The starting design is a 123-residue nanobody set against a GreAB transcription elongation factor from Sphingomonadales, possibly just one domain of it.

Target: MQPALQLSFADSLGGLWAALHKDVELTICEDEVHYLRTVAVTLDDDVTSCLLLRKLRMAHIVCNAELSRKTVSMNSYLEFVHNGGPPQFCQLIHPSPHAPAYGLPITSLLGAGLIGLRSGQTILWPDERGTLCDLTIVQVEKCPGLTDWLGPRSPS

Starting nanobody: QVQLVESGGGLVQAGGSLRLSCAASGRTVSDLINAWFRQAPGKEREFVAAVLQSGKTFYADSVKGRFTISRDNAKNTVFLQMNSLKPEDTAVYYCAAVSLTWGSGRWTWRFYWGQGTQVTVSS

Modelled complex:
């Protein structure tokens, strides 16, 4: 019943999103493009789906060898800050019923917000109340040698 | 439900100024992302300006420095002050409000649109 409204919504969101993020450079590994597109189109969550598809459209696609070690990709470990809150640590993962506590699914709004950003980058992203606020990547680690990257598992 | 009513459009000479108003009802404007879009004949609707819930503002490059978006929370009204108007600014201007809410296990974005107000800039 509402296909015209959905198309108009996507065009309006796309225009707004592009204006808000015109200076944000996103980089996605070509090996992950098909997977990420499949994730986006199968999501029940319209917002997450639309934003992830928008990221894929905006991103600079590179081969795996050219992807910076500071860029968030699938299975990266990272530290980030959202809405000026305390630093959070996670591994960006595919959803699993056996995911560890530090696993953040790519299918979540927050997980979709992290992919393709690099250390030091900030993007406007919704908090739990729907307010657009800063989501900042502090550090990315592809092969962590220390468990303190995993946050709650390494209190000292 | 959010209802938006624009006013302030009209005919103005190049170099002149106009102030568009967007009166909102149903929700407080500071709880929403507020934006202005415009559409000239034969062209796609394009982004003009936005103000976030935080008060942070954004502008299309074509209007930056000439247009100012603002809110008056007491009047529940969003404004677009348009200075140094050019013939290229001629369009129907639309007020939009955008809400992002969590419910029933998912996020929902909703756009609410005004009916539009015509701005015509003569040379």
């Amino acid at each position: 019943m509402q296909p015209a409204l959905q198309l108009s919504f996507a065009d309006s969101l796309g225009g707004l999103w592009a204006a808000l993020h015109k200076d944000v450079e996103l980089t996605i590994c070509e090996d992950e493009v098909h997977y990420l597109r499949t994730v986006a189109v199968t999501l029940d969550d319209d917002v997450t789906s639309c934003l992830l598809l928008r990221k894929l459209r905006m991103a600079h696609i590179v081969c795996n060898a050219e992807l910076s070690r500071k860029t968030v990709s699938m299975n990266s470990y990272l530290e980030f800050v959202h809405n000026g809150g305390p630093p959070q640590f996670c591994q960006l993962i595919h959803p699993s019923p056996h995911a560890p506590a530090y696993g953040l699914p790519i299918t979540s709004l927050l997980g979709a917000g992290l992919i393709g950003l690099r250390s030091g980058q900030t993007i406007l992203w919704p908090d739990e109340r729907g307010t657009l606020c800063d989501l900042t990547i502090v550090q990315v680690e592809k092969c962590p040698g220390l468990t303190d990257w995993l946050g709650p598992r390494s209190p000292s | 439900q959010v209802q938006l009513v624009e006013s302030g459009g009209g005919l103005v000479q190049a170099g002149g100024s106009l102030r568009l108003s967007c009166a909102a009802s149903g929700r407080t404007v500071s709880d929403l992302i507020n934006a202005w879009f415009r559409q000239a004949p034969g062209k796609e609707r394009e982004f003009v300006a936005a103000v976030l819930q935080s008060g942070k503002t954004f502008y299309a490059d074509s209007v930056k420095g000439r247009f100012t978006i603002s809110r008056d929370n007491a009047k529940n009204t969003v404004f677009l002050q348009m200075n140094s108007l050019k013939p290229e600014d001629t369009a129907v201007y639309y007020c939009a409000a955008v809400s992002l809410t969590w419910g029933s296990g998912r996020w929902t974005w909703r756009f609410y649109w005004g009916q539009g107000t015509q701005v015509t800039v003569s040379s």

Numbering is sequential along each chain, not by an antibody scheme. The binder's CDR1 and CDR2 loops rest on target strand residue L132, with CDR2 also touching L124. CDR3 stretches from the target's helical F9 and L13 to V47 and the region around P126, while the framework meets target L16 and A19.

Structures and outcomes alike are computed, not measured, and reflect how a prediction model rates each interface. Every mutant is built from the parent, the best design so far, and compared with it.

## Positions 33 and 58

What happens with I to N at position 33 and F to Y at position 58? Binder I33 lies against target L132, and F58 against target L20 and L124.

The mutant ranks far worse, and the model cannot place it reliably. Both swaps bring polar groups to leucines, a plausible cost, though their effects cannot be separated.

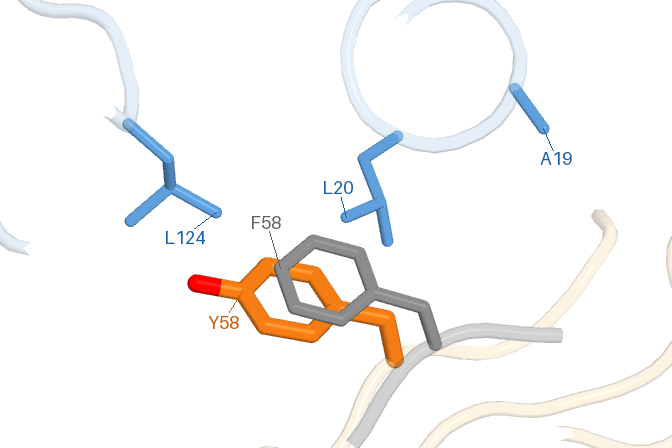
F to Y at position 58 near target A19, L20 and L124, with the old side chain gray, the new one orange and target residues blue. Dashes in these pictures mark polar contacts in a single prediction; a bond that most other predictions lack is treated as absent in the text.

## Positions 100 and 110

How does L to W at position 100 fare alongside R to Y at position 110? Binder L100 touches target P126 and G130, while R110 has no lasting partner.

This is a better predicted binder and becomes the parent. W100 keeps both contacts, adds target T131 and L132, and hydrogen bonds to the backbone of D127. Y110 finds no steady partner, so the broad tryptophan ring is the likelier contributor.

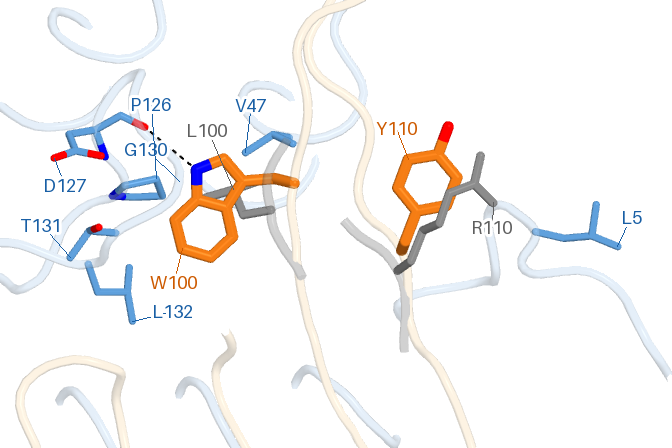
L to W at position 100 and R to Y at position 110, with target P126, D127, G130, T131 and L132.

## Positions 53 and 108

What of Q to N at position 53 with T to Y at position 108? Binder Q53 touches target T131 and hydrogen bonds to the G130 backbone, and T108 grazes target D46 and V47.

The pair ranks lower. Y108 still only grazes, while the shorter N53 retains T131 but loses the hydrogen bond, which may account for the drop.

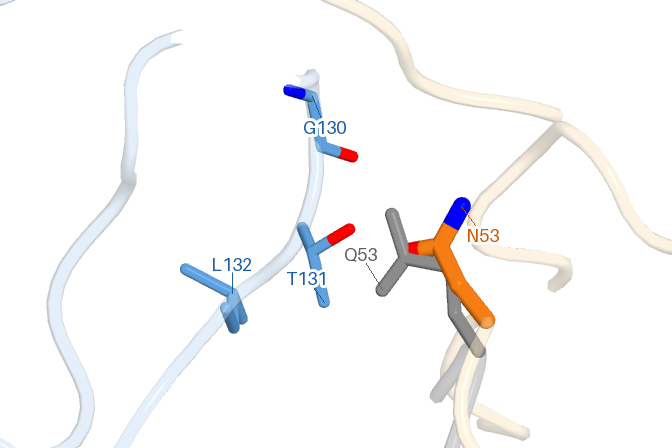
Q to N at position 53, near target G130, T131 and L132.

## Positions 58 and 112

What follows from F to M at position 58 and Y to L at position 112? In this parent F58 covers target A19, L20 and L124, and Y112 has no regular contact.

The swaps are predicted to diminish binding sharply. M58 reaches only L20, and L112 adds no contact. A flexible chain probably covers this hydrophobic patch less well than a flat ring.

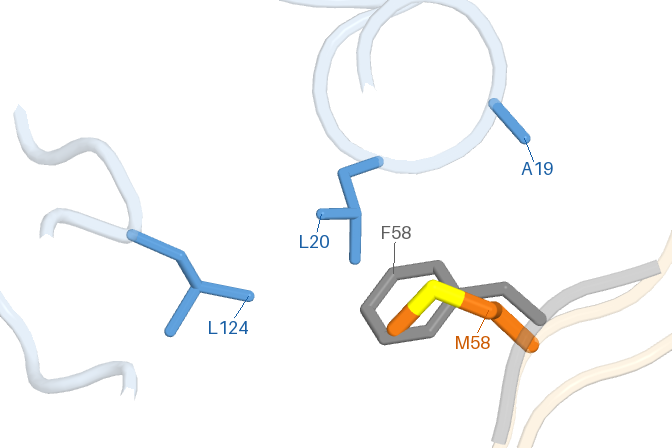
F to M at position 58, beside target A19, L20 and L124.

## Positions 58 and 107

How about F to L at position 58 and W to Y at position 107? Besides F58's patch, this involves W107, which lies against target D45, V47, L109 and E128 and makes backbone hydrogen bonds with D45 through V47.

The mutant is a much poorer predicted binder. L58 holds only L20, and Y107 keeps only L109 and E128, without the backbone bonds. Either loss could matter.

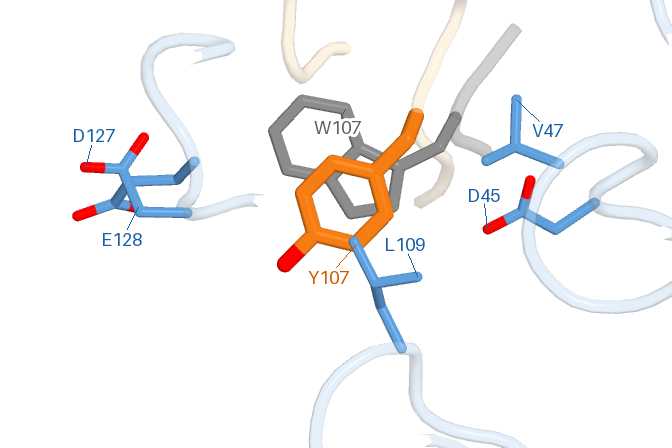
W to Y at position 107, among target D45, V47, L109 and E128.

## Polar residues at 58 and 107

What if the same two rings, on the same target patches, undergo F to Q at position 58 and W to E at position 107?

The design ranks far lower, with no dependable docked arrangement. Glutamine is presumably a poor partner for leucines, and glutamate could be repelled by target D45 and E128.

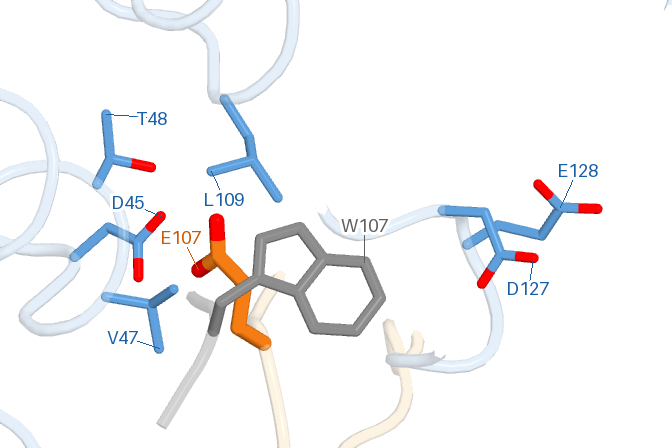
W to E at position 107, near target D45, V47, D127 and E128.

## Positions 53 and 109

Where do Q to H at position 53 and W to F at position 109 lead? Binder Q53 bonds to target G130, and W109 contacts target F9, L13, D46, V47, C50 and L51.

Together they are predicted to be harmful. H53 touches T131 but misses the backbone bond, and F109 keeps only F9, L13 and V47. The lost bond is one candidate cause, but neither swap is tested alone.

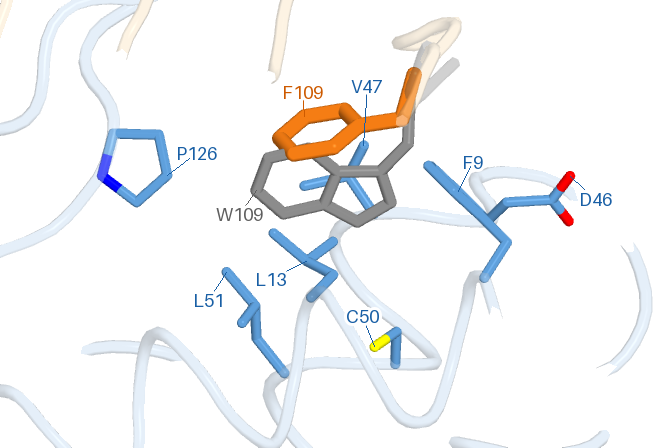
W to F at position 109, with target F9, L13, V47, C50 and L51.

## Positions 33 and 111

What comes of I to L at position 33 and F to M at position 111? Binder I33 meets target L132, and F111 meets target F9 and L13.

This mutant ranks worse. L33 adds target L16, while M111 trades L13 for S12. These modest shifts offer no clear explanation.

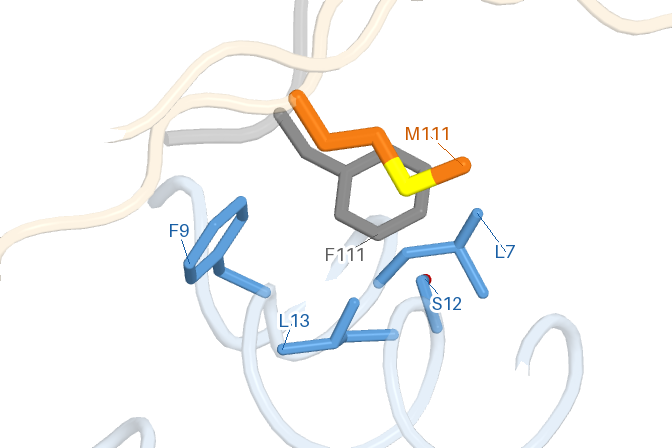
F to M at position 111, beside target F9, S12 and L13.

## Another pairing at 58 and 107

How does F to M at position 58 combine with W to F at position 107? The parent's rings sit at target A19, L20 and L124, and around target V47 and L109, respectively.

The result is a poorer predicted binder. F107 preserves most of tryptophan's contacts, whereas M58 again holds only L20, making position 58 the likelier cause.

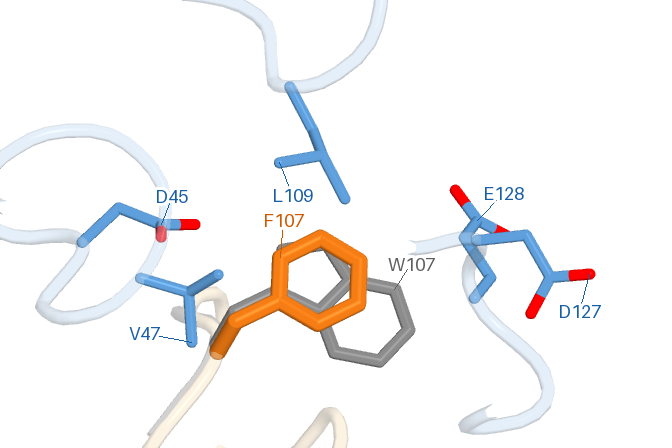
W to F at position 107, among target D45, V47, L109 and E128.

## Positions 56 and 98

What do K to R at position 56 and V to L at position 98 do? Neither original residue touches the target consistently.

They are predicted to boost binding, and both join the parent. R56 forms a salt bridge with target D134, while L98 brushes target F9, L13 and L16. Arginine's broad charged tip suits a carboxylate, and leucine reaches farther than valine, so both may help.

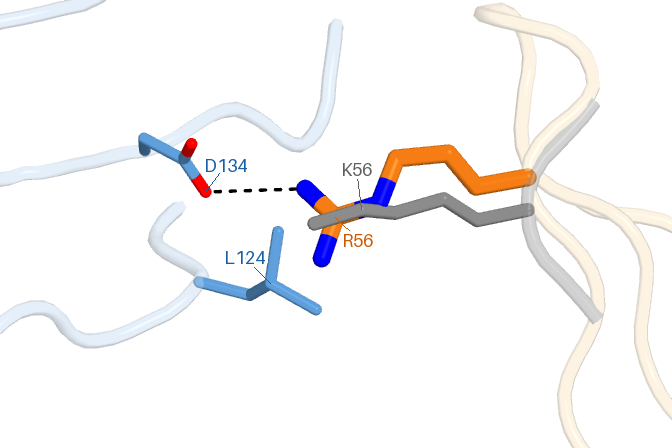
K to R at position 56, near target L124 and D134.

## Positions 31 and 106

What about D to S at position 31 with R to L at position 106? Binder D31 skims target G130, and R106 rests on target D44 and D45, forming a salt bridge with D44.

The mutant ranks lower. S31 has no stable contact, and L106 touches both aspartates but cannot pair with their charge, probably the greater loss.

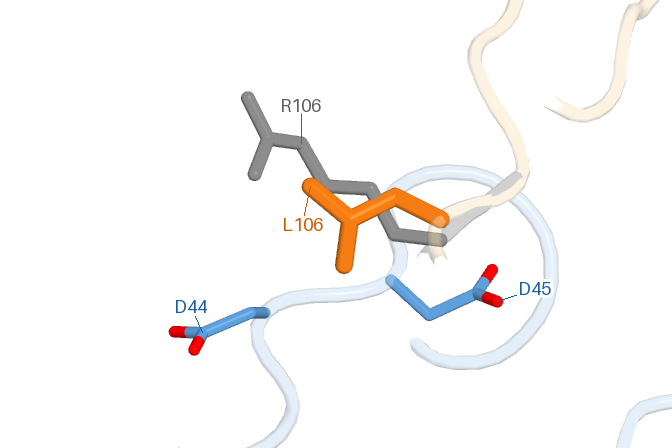
R to L at position 106, beside target D44 and D45.

## Positions 107 and 109

How does the interface take W to M at position 107 and W to Y at position 109? The first tryptophan lies along target D45 to V47, L109 and E128, and the second spans target F9 and L13 across to C50 and L51.

The swaps are predicted to be harmless but bring no gain, so the parent stays. M107 retains V47, E128 and the backbone bonds, while Y109 loses C50 and L51 but hydrogen bonds to the F9 backbone. Neither tryptophan seems indispensable.

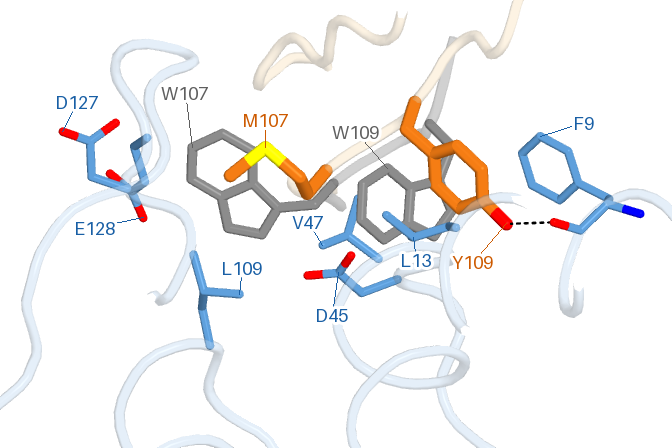
W to M at position 107 and W to Y at position 109, with target F9, L13, D45, V47 and E128.

## Another pairing at 56 and 98

What happens with R to G at position 56 and L to M at position 98? Binder R56 pairs with target D134, and L98 lightly touches target F9, L13 and L16.

The design ranks much worse. M98 settles on L16, but the salt bridge disappears, and binder L52 loses target L124 and L132. Glycine may loosen CDR2 as well as remove its charge.

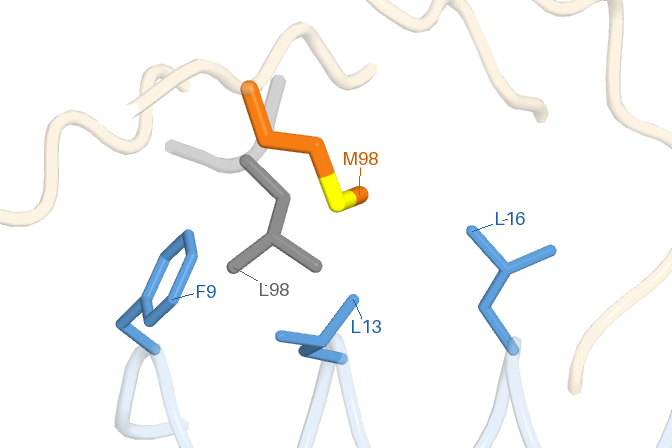
L to M at position 98, near target F9, L13 and L16.

## Positions 52 and 98

And L to Y at position 52 with L to I at position 98? Binder L52 sits against target L124 and L132, while L98 skims the helix bearing target F9.

This is a far poorer predicted binder, and its placement is uncertain. Tyrosine may be too bulky here, though isoleucine's different branching could also contribute.

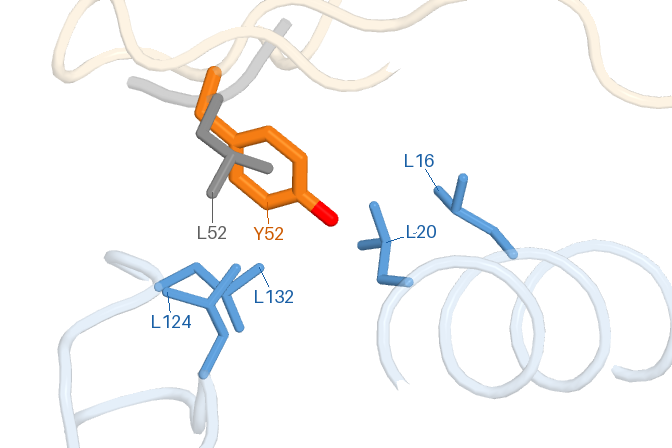
L to Y at position 52, among target L16, L20, L124 and L132.

## Positions 58 and 106

How do F to H at position 58 and R to Q at position 106 fare? Binder F58 now spans target L20 and L124, and R106 pairs with target D44.

They are predicted to be very harmful. H58 keeps only L20, and Q106 has no lasting contact. A smaller polar ring and a neutral amide apparently cannot supply the same hydrophobic cover and charge pairing.

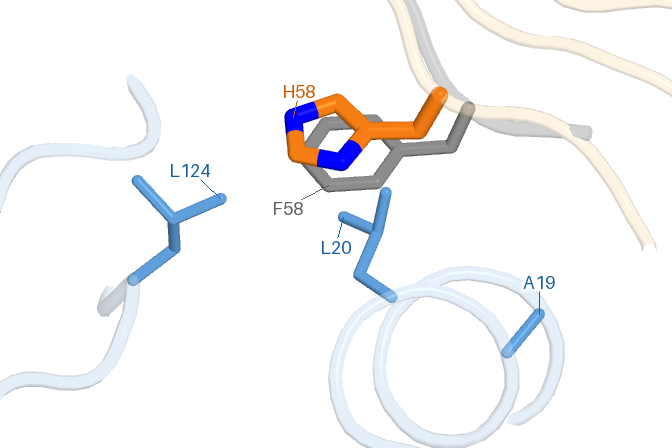
F to H at position 58, beside target A19, L20 and L124.

## Another pairing at 58 and 106

What if those contacts, with the target's leucines and D44, are instead subject to F to L at position 58 and R to Y at position 106?

The mutant ranks far lower. L58 misses L124, and Y106 only grazes D44 and D45. Hydrophobicity alone seems insufficient at 58, although the missing salt bridge may share the blame.

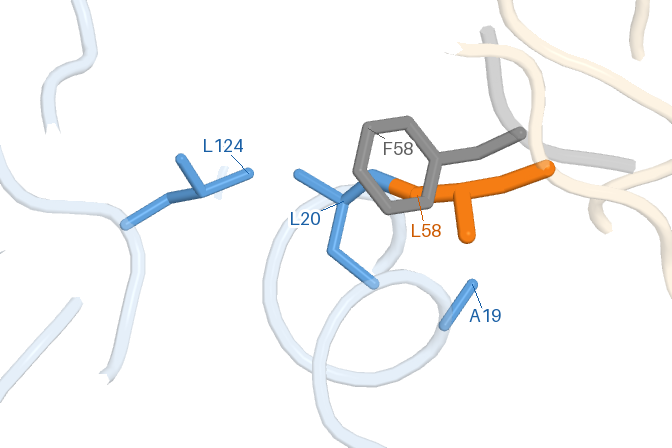
F to L at position 58, beside target A19, L20 and L124.

## Positions 109 and 111

What results from W to G at position 109 and F to D at position 111? Binder W109 touches six target residues, including F9, L13 and V47, while F111 touches target F9 and S12.

The mutant ranks higher and becomes the parent. G109 hydrogen bonds through its backbone to target D46, and D111 keeps both contacts while adding a hydrogen bond to S12. Binder W100 now reaches target F9, L13 and V47, suggesting that removing one large ring makes room for another.

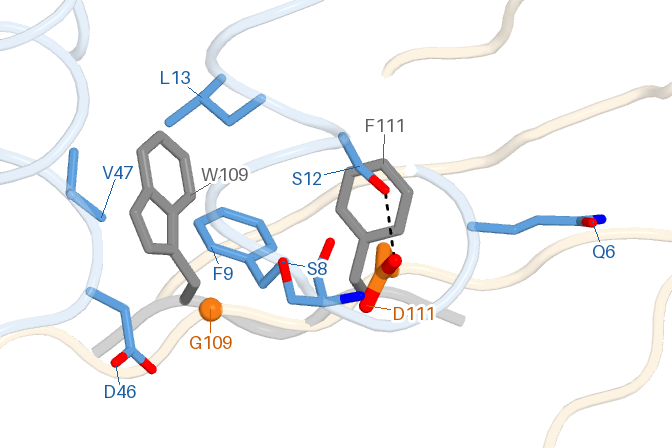
W to G at position 109 and F to D at position 111, with target F9, S12, L13, D46 and V47.

## Positions 53 and 107

How does Q to N at position 53 pair with W to F at position 107? Binder Q53 now hydrogen bonds to target G130 and T131, and W107 rests on target D45, V47, L109 and E128.

The ranking is about unchanged, and the parent is kept. F107 covers the same residues. N53 loses the T131 bond but this time keeps the one to G130, which may be why it is tolerated.

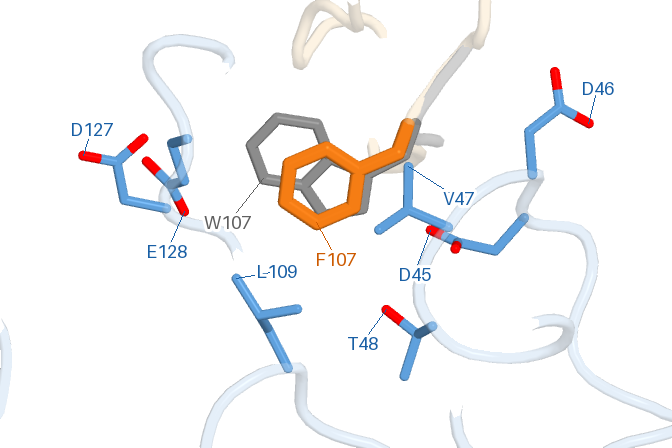
W to F at position 107, among target D45, V47, L109 and E128.

## What the predictions favor

The best design carries R56, L98, W100, G109, Y110 and D111. It ranks far better than the start, and its interface is predicted with confidence.

Final nanobody: QVQLVESGGGLVQAGGSLRLSCAASGRTVSDLINAWFRQAPGKEREFVAAVLQSGRTFYADSVKGRFTISRDNAKNTVFLQMNSLKPEDTAVYYCAALSWTWGSGRWTGYDYWGQGTQVTVSS

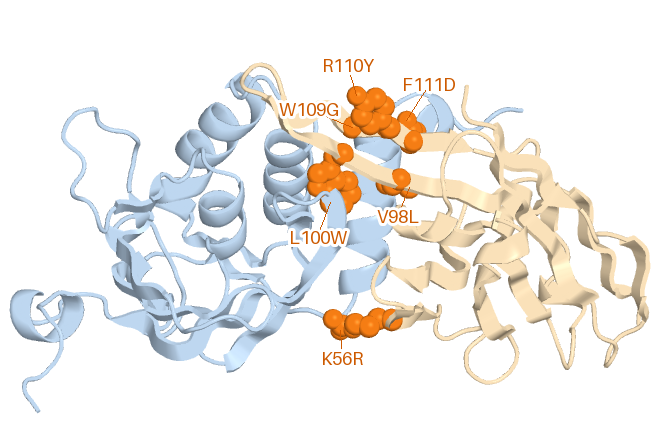
The final complex, with the target pale blue, the binder pale orange and side chains that differ from the start as orange spheres.

Since swaps come in pairs, single-position lessons are inferences. The predictions favor a hydrophobic center: F58 across target L20 and L124, L52 on target L124 and L132, and W100 reaching from target F9 to L132, with L98 nearby. Position 107 accepts W, F or M against target V47 in suitable combinations, with its backbone bonded to target D46.

At the edges, they favor R56 and R106 facing target D134 and D44, an amide at 53 that reaches the target's G130 backbone, and G109 together with D111, which bonds to target S12.

The swaps to avoid are any tested replacement of F58, since every such mutant ranks lower, and probably a bulky ring at 52, an acid at 107, or loss of the positive charge at 56 or 106.